The target is a helix-turn-helix domain protein from Planctomycetota.

Target sequence: MDSLTPLEMETLADLVAERVADRMANRRRLLTRQELTEVINVAVPTLDKRLRDDPAFPRIRFGRKVLFDPHAVIAHLAKQSAATEQCDYCETEPVVHRFKTERGIVKTCDECWRFAGQSSDTPDRR

Starting binder sequence: SRLRKMREMLRVVEEAFRGRKALSEKELRRFRDLFIQAFGLGTRGNIADLRVLRQFLKRGQLERAFRFAKKVVRYHLNQ

Modelled complex:
Amino acid sequence: MDSLTPLEMETLADLVAERVADRMANRRRLLTRQELTEVINVAVPTLDKRLRDDPAFPRIRFGRKVLFDPHAVIAHLAKQSAATEQCDYCETEPVVHRFKTERGIVKTCDECWRFAGQSSDTPDRR
Amino acid sequence: SRLRKMREMLRVVEEAFRGRKALSEKELRRFRDLFIQAFGLGTRGNIADLRVLRQFLKRGQLERAFRFAKKVVRYHLNQ
Repeated sequence: MDSLTPLEMETLADLVAERVADRMANRRRLLTRQELTEVINVAVPTLDKRLRDDPAFPRIRFGRKVLFDPHAVIAHLAKQSAATEQCDYCETEPVVHRFKTERGIVKTCDECWRFAGQSSDTPDRR
Repeated sequence: SRLRKMREMLRVVEEAFRGRKALSEKELRRFRDLFIQAFGLGTRGNIADLRVLRQFLKRGQLERAFRFAKKVVRYHLNQ
């Protein structure tokens, strides 16, 4: 378990900062509701029903308008249709637990369940 | 409170990196800034998220830690 070198750590921090900035600047074209239906090949009423029923469906409020990042939408839909859901924290292990947070219901593997302090046998949470 | 727990977690992370002598003070400041941006002061419900992040960092799982921090920032940007 080797630590990252200073160069590796700085590179990772810059990558995270760059991706945050890209999100804020919307470097990829955002779509309107109608444009999104054409990309994912669904009818507008079908999308509208999904938007009502799924509060976690990725959307960006911009004034009175709602816009969509198609990559986020496709990733979200693929995650929902997977036969085995992956842990919300590590994203590499199957879901075996669920619990409520302020961000909504979190689905986790057993290890991340313990890391989150949800197990009764979890040691010191410091 | 949440603020106290976040400060304790930052202290643990800083001590772990200083103990390994893996990061300069400049690099530690950049990591703190990303951590604060990722988890936002005053956000209720972050205790579970912070505990998981602490475990990723403690175990050296930095890819998981940064990916999760980015996910939390994305969540707050989309509110």

Nothing here was tested at the bench: every structure and every effect on binding is a model's prediction.

What happens when the binder takes R to Y at position 20, F to M at 31 and R to F at 59? The mutant is predicted to be very harmful, and the model cannot place it reliably. Only R59 had a steady contact, with target F115, but the blame cannot be assigned. The starting design remains the current lead.

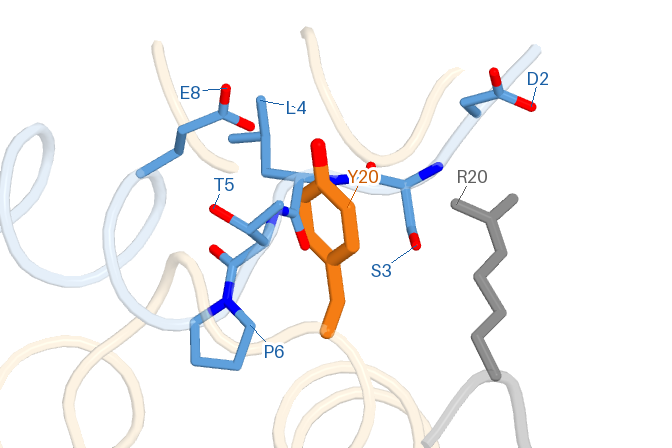
R to Y at position 20, overlaid on the lead's pose near target residues D2 to P6 and E8, with the old side chain gray, the new one orange and the target blue. The close-ups each come from a single predicted structure, whose polar contacts are dashed; a bond that most other predictions lack is treated as absent in the text.

How does the binder fare with R to D at position 30, R to I at 51 and V to I at 52? These replacements are predicted to destabilize the complex greatly, leaving no trustworthy pose. R30 formed salt bridges with target E10 and D14, which aspartate would probably repel. R51 and V52, in the binder's third helix, both lay against target A116, where branched isoleucines may fit poorly.

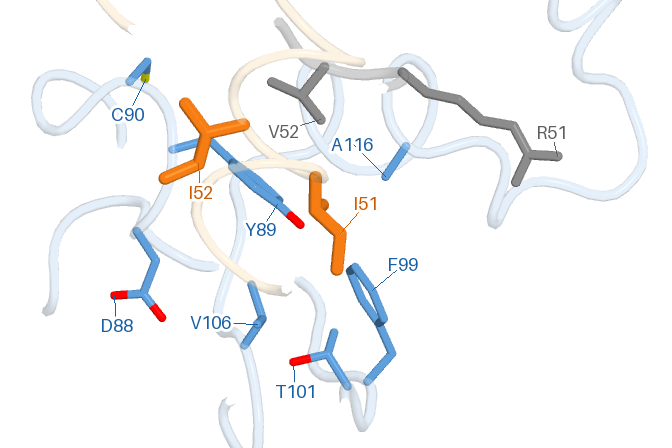
R to I at 51 and V to I at 52, overlaid near target Y89, F99 and A116.

What about Q to W at position 55, K to D at 70 and V to F at 73? This mutant is predicted to be harmless but no improvement, so the lead stays. The binder sits differently, yet tryptophan rests on target F115 as glutamine did. The other two positions remain out of steady contact.

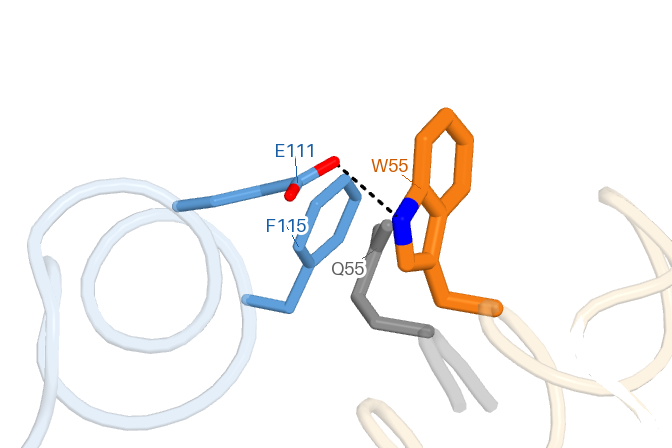
Q to W at 55, with the old binder overlaid on the new pose, beside target E111 and F115.

What follows from R to Y at position 30, G to Y at 60 and F to H at 66? Severe destabilization is predicted, with no dependable placement. Tyrosine cannot make R30's salt bridges. Binder G60 and F66 had no steady target contacts, but losing a flexible loop glycine or a hydrophobic helix residue could upset the fold.

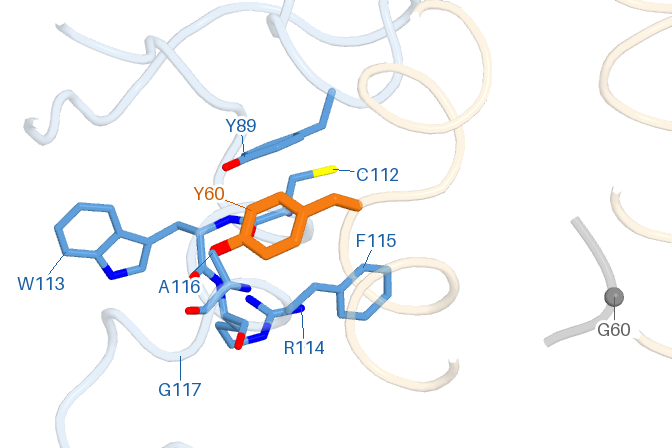
G to Y at 60, overlaid near target Y89 and C112 to G117.

How do Q to T at position 37, R to N at 54 and E to M at 63 compare? They are predicted to be harmless, without gain, and are not kept. The pose shifts, but the old side chains offered little to lose: R54 only grazed target R125, and the others made no lasting contact.

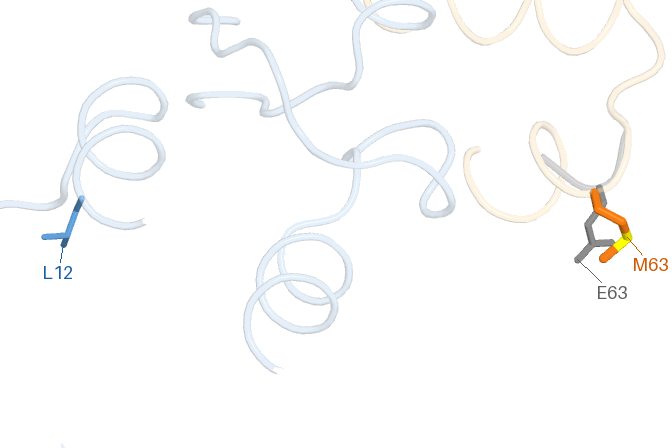
E to M at 63, with target L12.

And E to Q at position 27, A to G at 48 and R to A at 51? The prediction is strongly harmful, and the pose becomes uncertain. A48 met target F99, while R51 met A116. Shortening both may strip away nonpolar contact, and glycine tends to weaken helices.

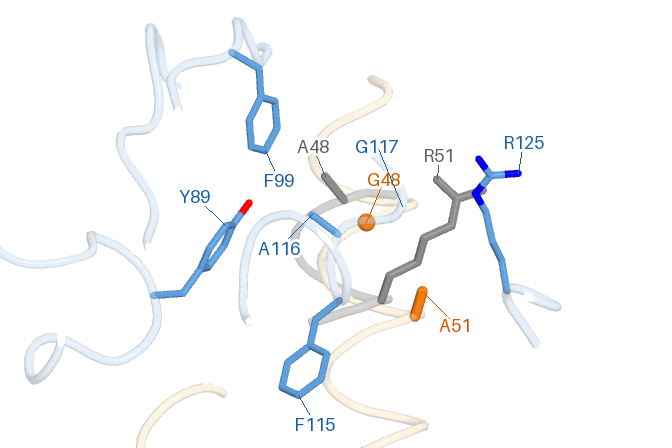
A to G at 48 and R to A at 51, overlaid near target F99, A116 and R125.

What comes of R to E at position 59 with K to P at 71? The pair is predicted to be harmful, with no reliable pose. R59 leaned on target F115. K71 bonded to the target's D88 backbone and paired with E91; proline can do neither and may kink the binder's fourth helix.

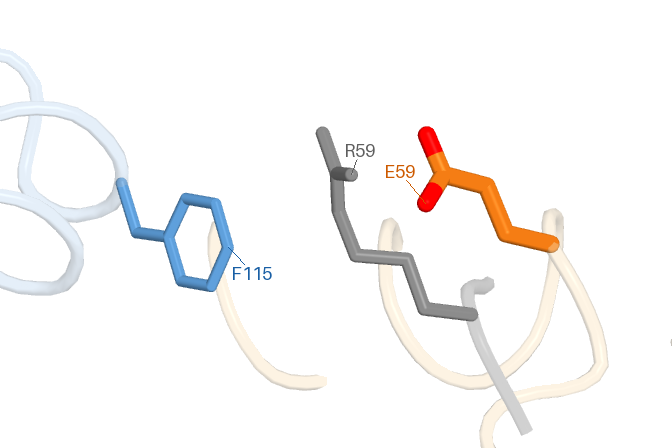
R to E at 59, overlaid beside target F115.

What do R to S at position 32, G to A at 45 and F to L at 68 do? They are predicted to stabilize the complex greatly, and this mutant becomes the current lead. In a different pose, A45 keeps the backbone hydrogen bond to target E102 and adds contact with T101 and R103. Alanine's methyl group plausibly fills space while favoring the helix. L68 meets target Y89 as phenylalanine did, and position 32 stays clear. No replacement can claim the gain alone.

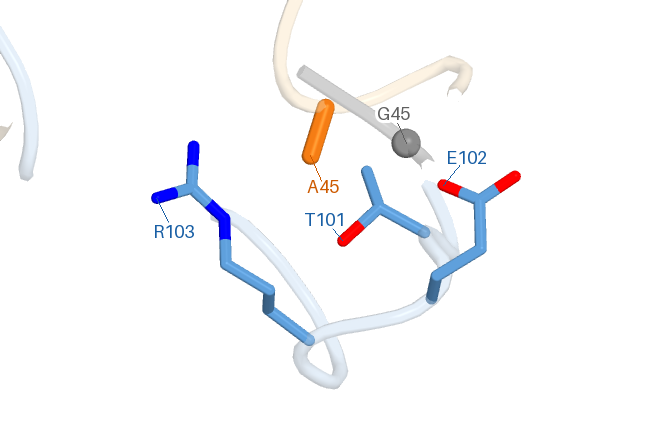
G to A at 45, with target T101, E102 and R103.

How does this lead respond to R to L at position 51, F to Y at 56 and R to F at 64? A large destabilization is predicted, and no convincing pose emerges. F56 nestled among target Y89, C90, C112 and F115, which may leave no room for a hydroxyl. Phenylalanine at 64 cannot reproduce arginine's hydrogen bond to target T92 or salt bridge to E93.

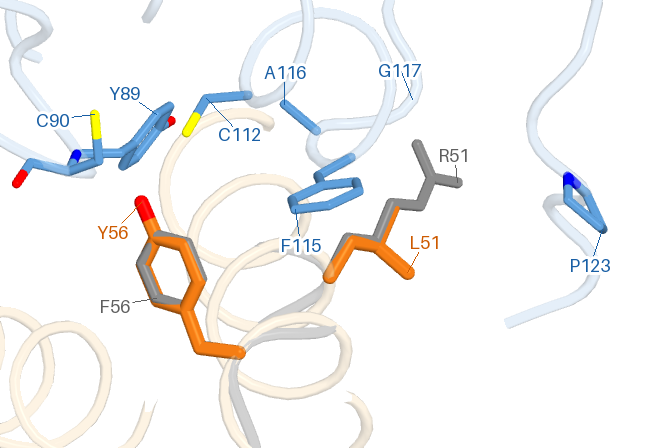
F to Y at 56 and R to L at 51, overlaid near target Y89, C90, C112, F115 and A116.

What of V to Y at position 52, R to N at 54 and K to R at 71? The mutant is predicted to be very harmful and cannot be placed with confidence. V52 sat among target Y89, F115 and A116, where tyrosine may be too bulky. That seems the likeliest cause, since N54 was tolerated earlier and R71 keeps its charge.

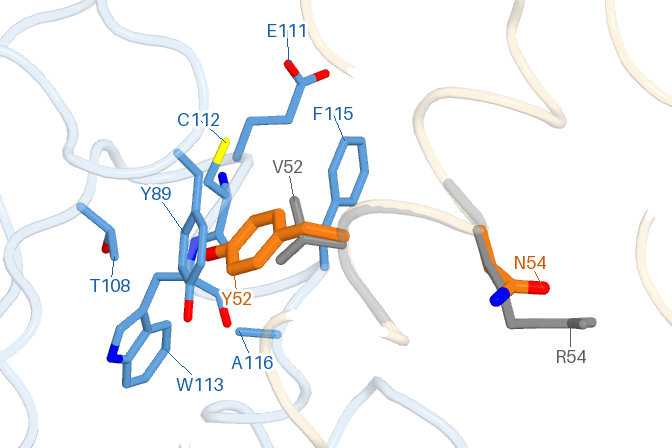
V to Y at 52 and R to N at 54, overlaid near target Y89, F115 and A116.

Where do S to M at position 32 and R to F at 51 leave the binder? They are predicted to destabilize the complex. Position 32 remains away from the target, and phenylalanine touches target A116 just as arginine did, so the contacts do not explain the loss.

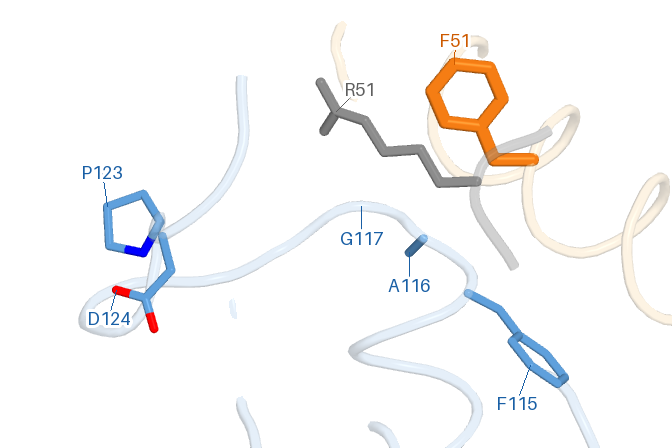
R to F at 51, with target F115, A116 and P123.

What results from R to Q at position 54 and F to H at 56? The predicted effect is very harmful. Position 54 has no steady partner either way, but H56 only brushes target Y89 and loses C90, C112 and F115. Histidine is probably too small and polar for this patch. As the pose shifts, binder T43 and R44 also lose contacts with target E102, and new polar bonds elsewhere do not compensate.

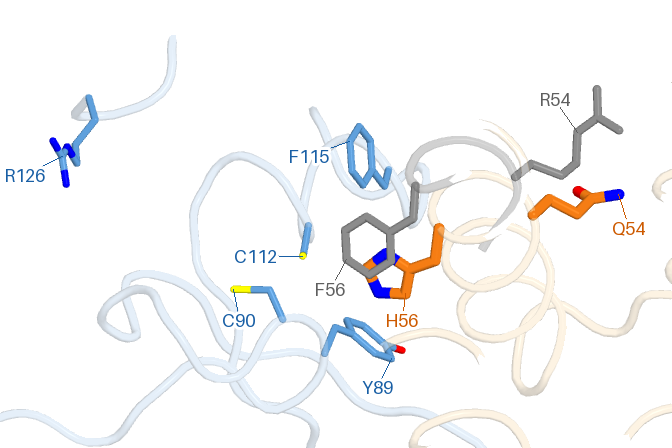
F to H at 56 and R to Q at 54, with target Y89, C90, C112 and F115.

How about A to N at position 45 with R to F at 51? The model predicts strong destabilization. Yet in the shifted pose N45 adds hydrogen bonds to target T101 and R103, and F51 reaches target D121 and T122. The contacts do not account for this result, a reminder that extra bonds need not improve a design.

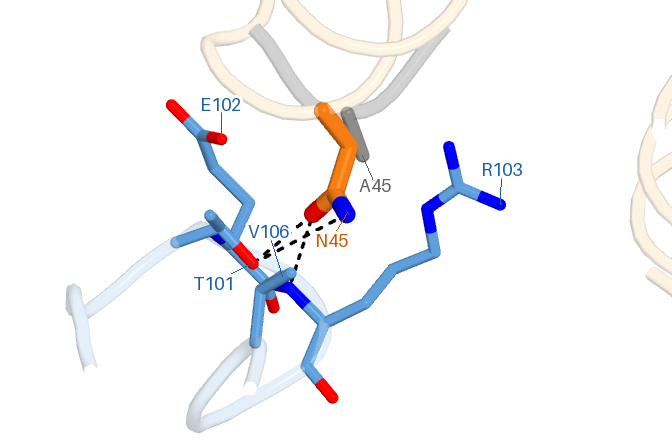
A to N at 45, with target T101, E102, R103 and V106.

What is the effect of S to E at position 32, R to H at 44 and R to D at 64? Together they are predicted to be harmful. E32 makes no steady contact, while H44 preserves arginine's hydrogen bonds and adds contact with target F99. D64, however, loses target T92 and E93 and hardly reaches C90. A short acid probably suits this acidic loop poorly.

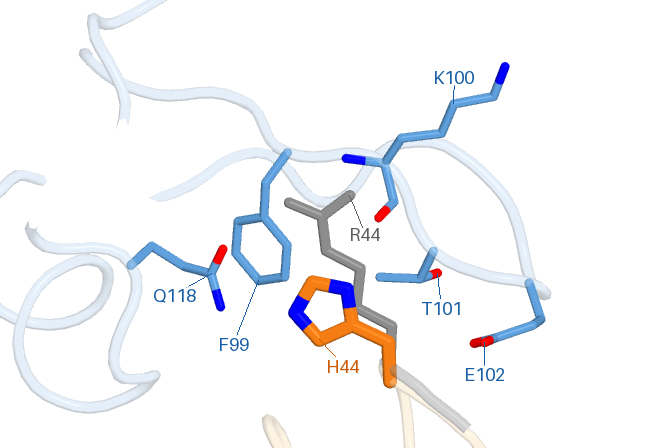
R to H at 44, with target F99, K100, E102 and Q118.

How does the complex take R to Q at position 64, K to V at 71 and Y to F at 75? It is predicted to be greatly destabilized. The pose shifts, with F75 still against target R103 and Q64 still against C90. But Q64 gives up target T92 and E93, and V71 gives up D88 and E91. Removing both positive charges beside this loop is a plausible cause.

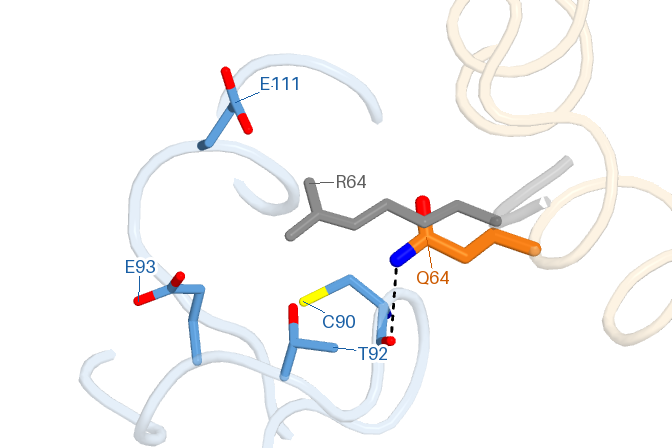
R to Q at 64, with target C90, T92, E93 and E111.

What happens with A to P at position 22 and A to R at 45? The pair is predicted to be helpful and becomes the current lead. R45 retains alanine's contacts and extends to target V106, suggesting that its long stem is useful despite the like charge of target R103. Binder T43 and D49 gain hydrogen bonds to target E102 and Y89, respectively. P22 makes no steady contact but could stiffen its loop, so the credit cannot be divided.

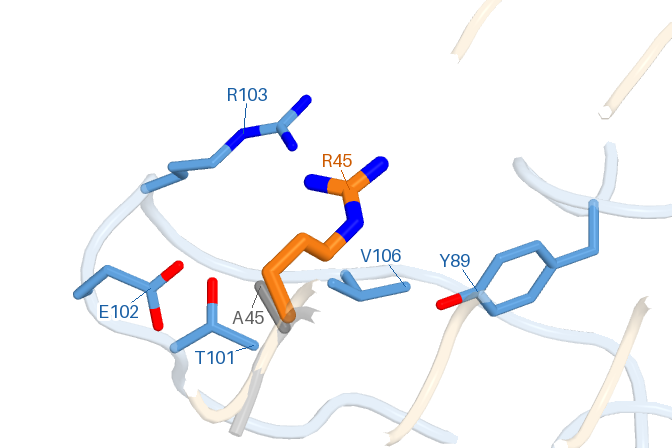
A to R at 45, with target Y89, T101, E102, R103 and V106.

What do F to L at position 56 and R to N at 67 bring? They are predicted to be very harmful. L56 keeps target F115 but loses Y89, C90 and C112, suggesting that hydrophobicity without the ring's shape is insufficient. N67 loses arginine's hydrogen bond to the target's C90 backbone and its salt bridge to E91.

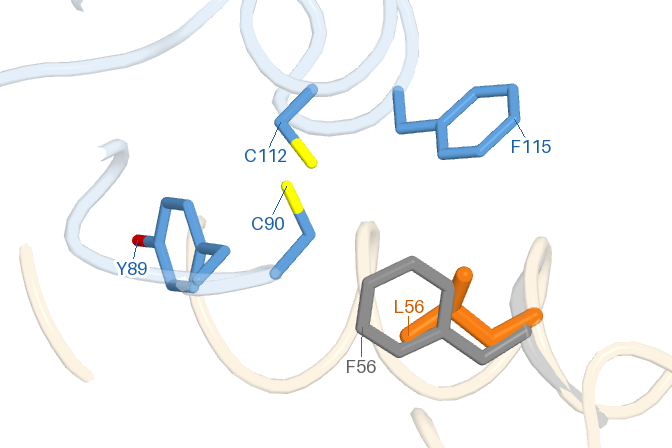
F to L at 56, with target Y89, C90, C112 and F115.

And R to K at position 45, A to R at 48 and R to Y at 64? Marked destabilization is predicted, with no reliable pose. Lysine preserves the charge at 45, but arginine may crowd the spot where A48 met target F99. Tyrosine may not reproduce R64's fit against target C90 and T92.

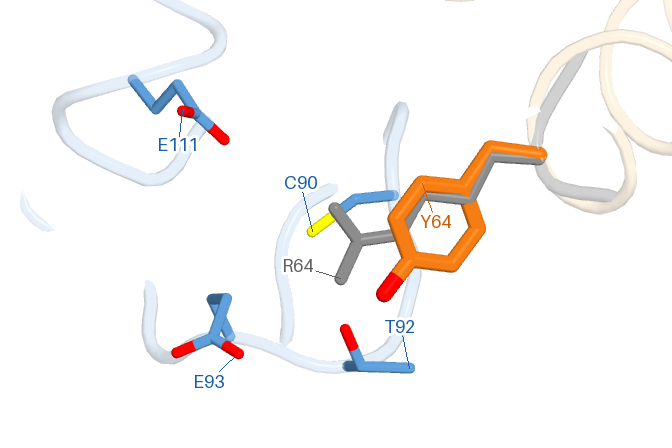
R to Y at 64, overlaid near target C90, T92, E93 and E111.

The best design overall carries A to P at position 22, R to S at 32, G to R at 45 and F to L at 68. Its modelled interface is confident, and it is predicted to form a far more stable complex than the starting design.

Final binder sequence: SRLRKMREMLRVVEEAFRGRKPLSEKELRRFSDLFIQAFGLGTRRNIADLRVLRQFLKRGQLERAFRLAKKVVRYHLNQ

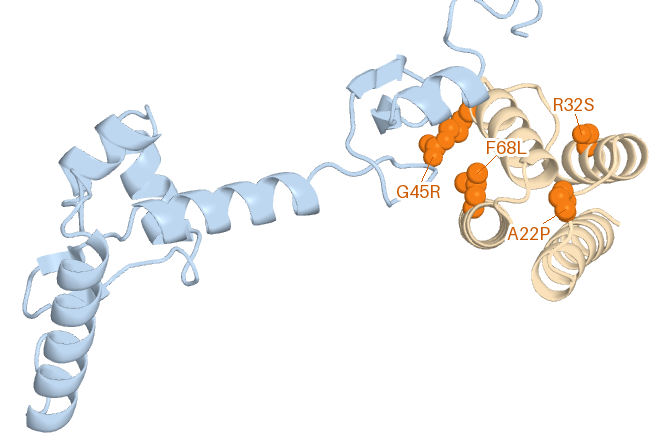
The final complex, with the target pale blue, the binder pale orange and side chains that differ from the start as orange spheres.

The predictions favor a closely fitted nonpolar center: binder F56 and V52 against the target's Y89 and F115, with L68 beside Y89 and a small A48 against F99. At binder position 45 they favor alanine or, in the best design, arginine, lying along target T101 and R103 while the backbone bonds to E102. Long, positive R64, R67 and K71 suit the target's acidic loop from D88 to E93.

They disfavor replacing binder F56, enlarging V52 or A48, and removing those positive charges. Every mutant that replaced R51, beside target A116, also fared worse. Since replacements always came in groups, these preferences are inferences rather than isolated effects.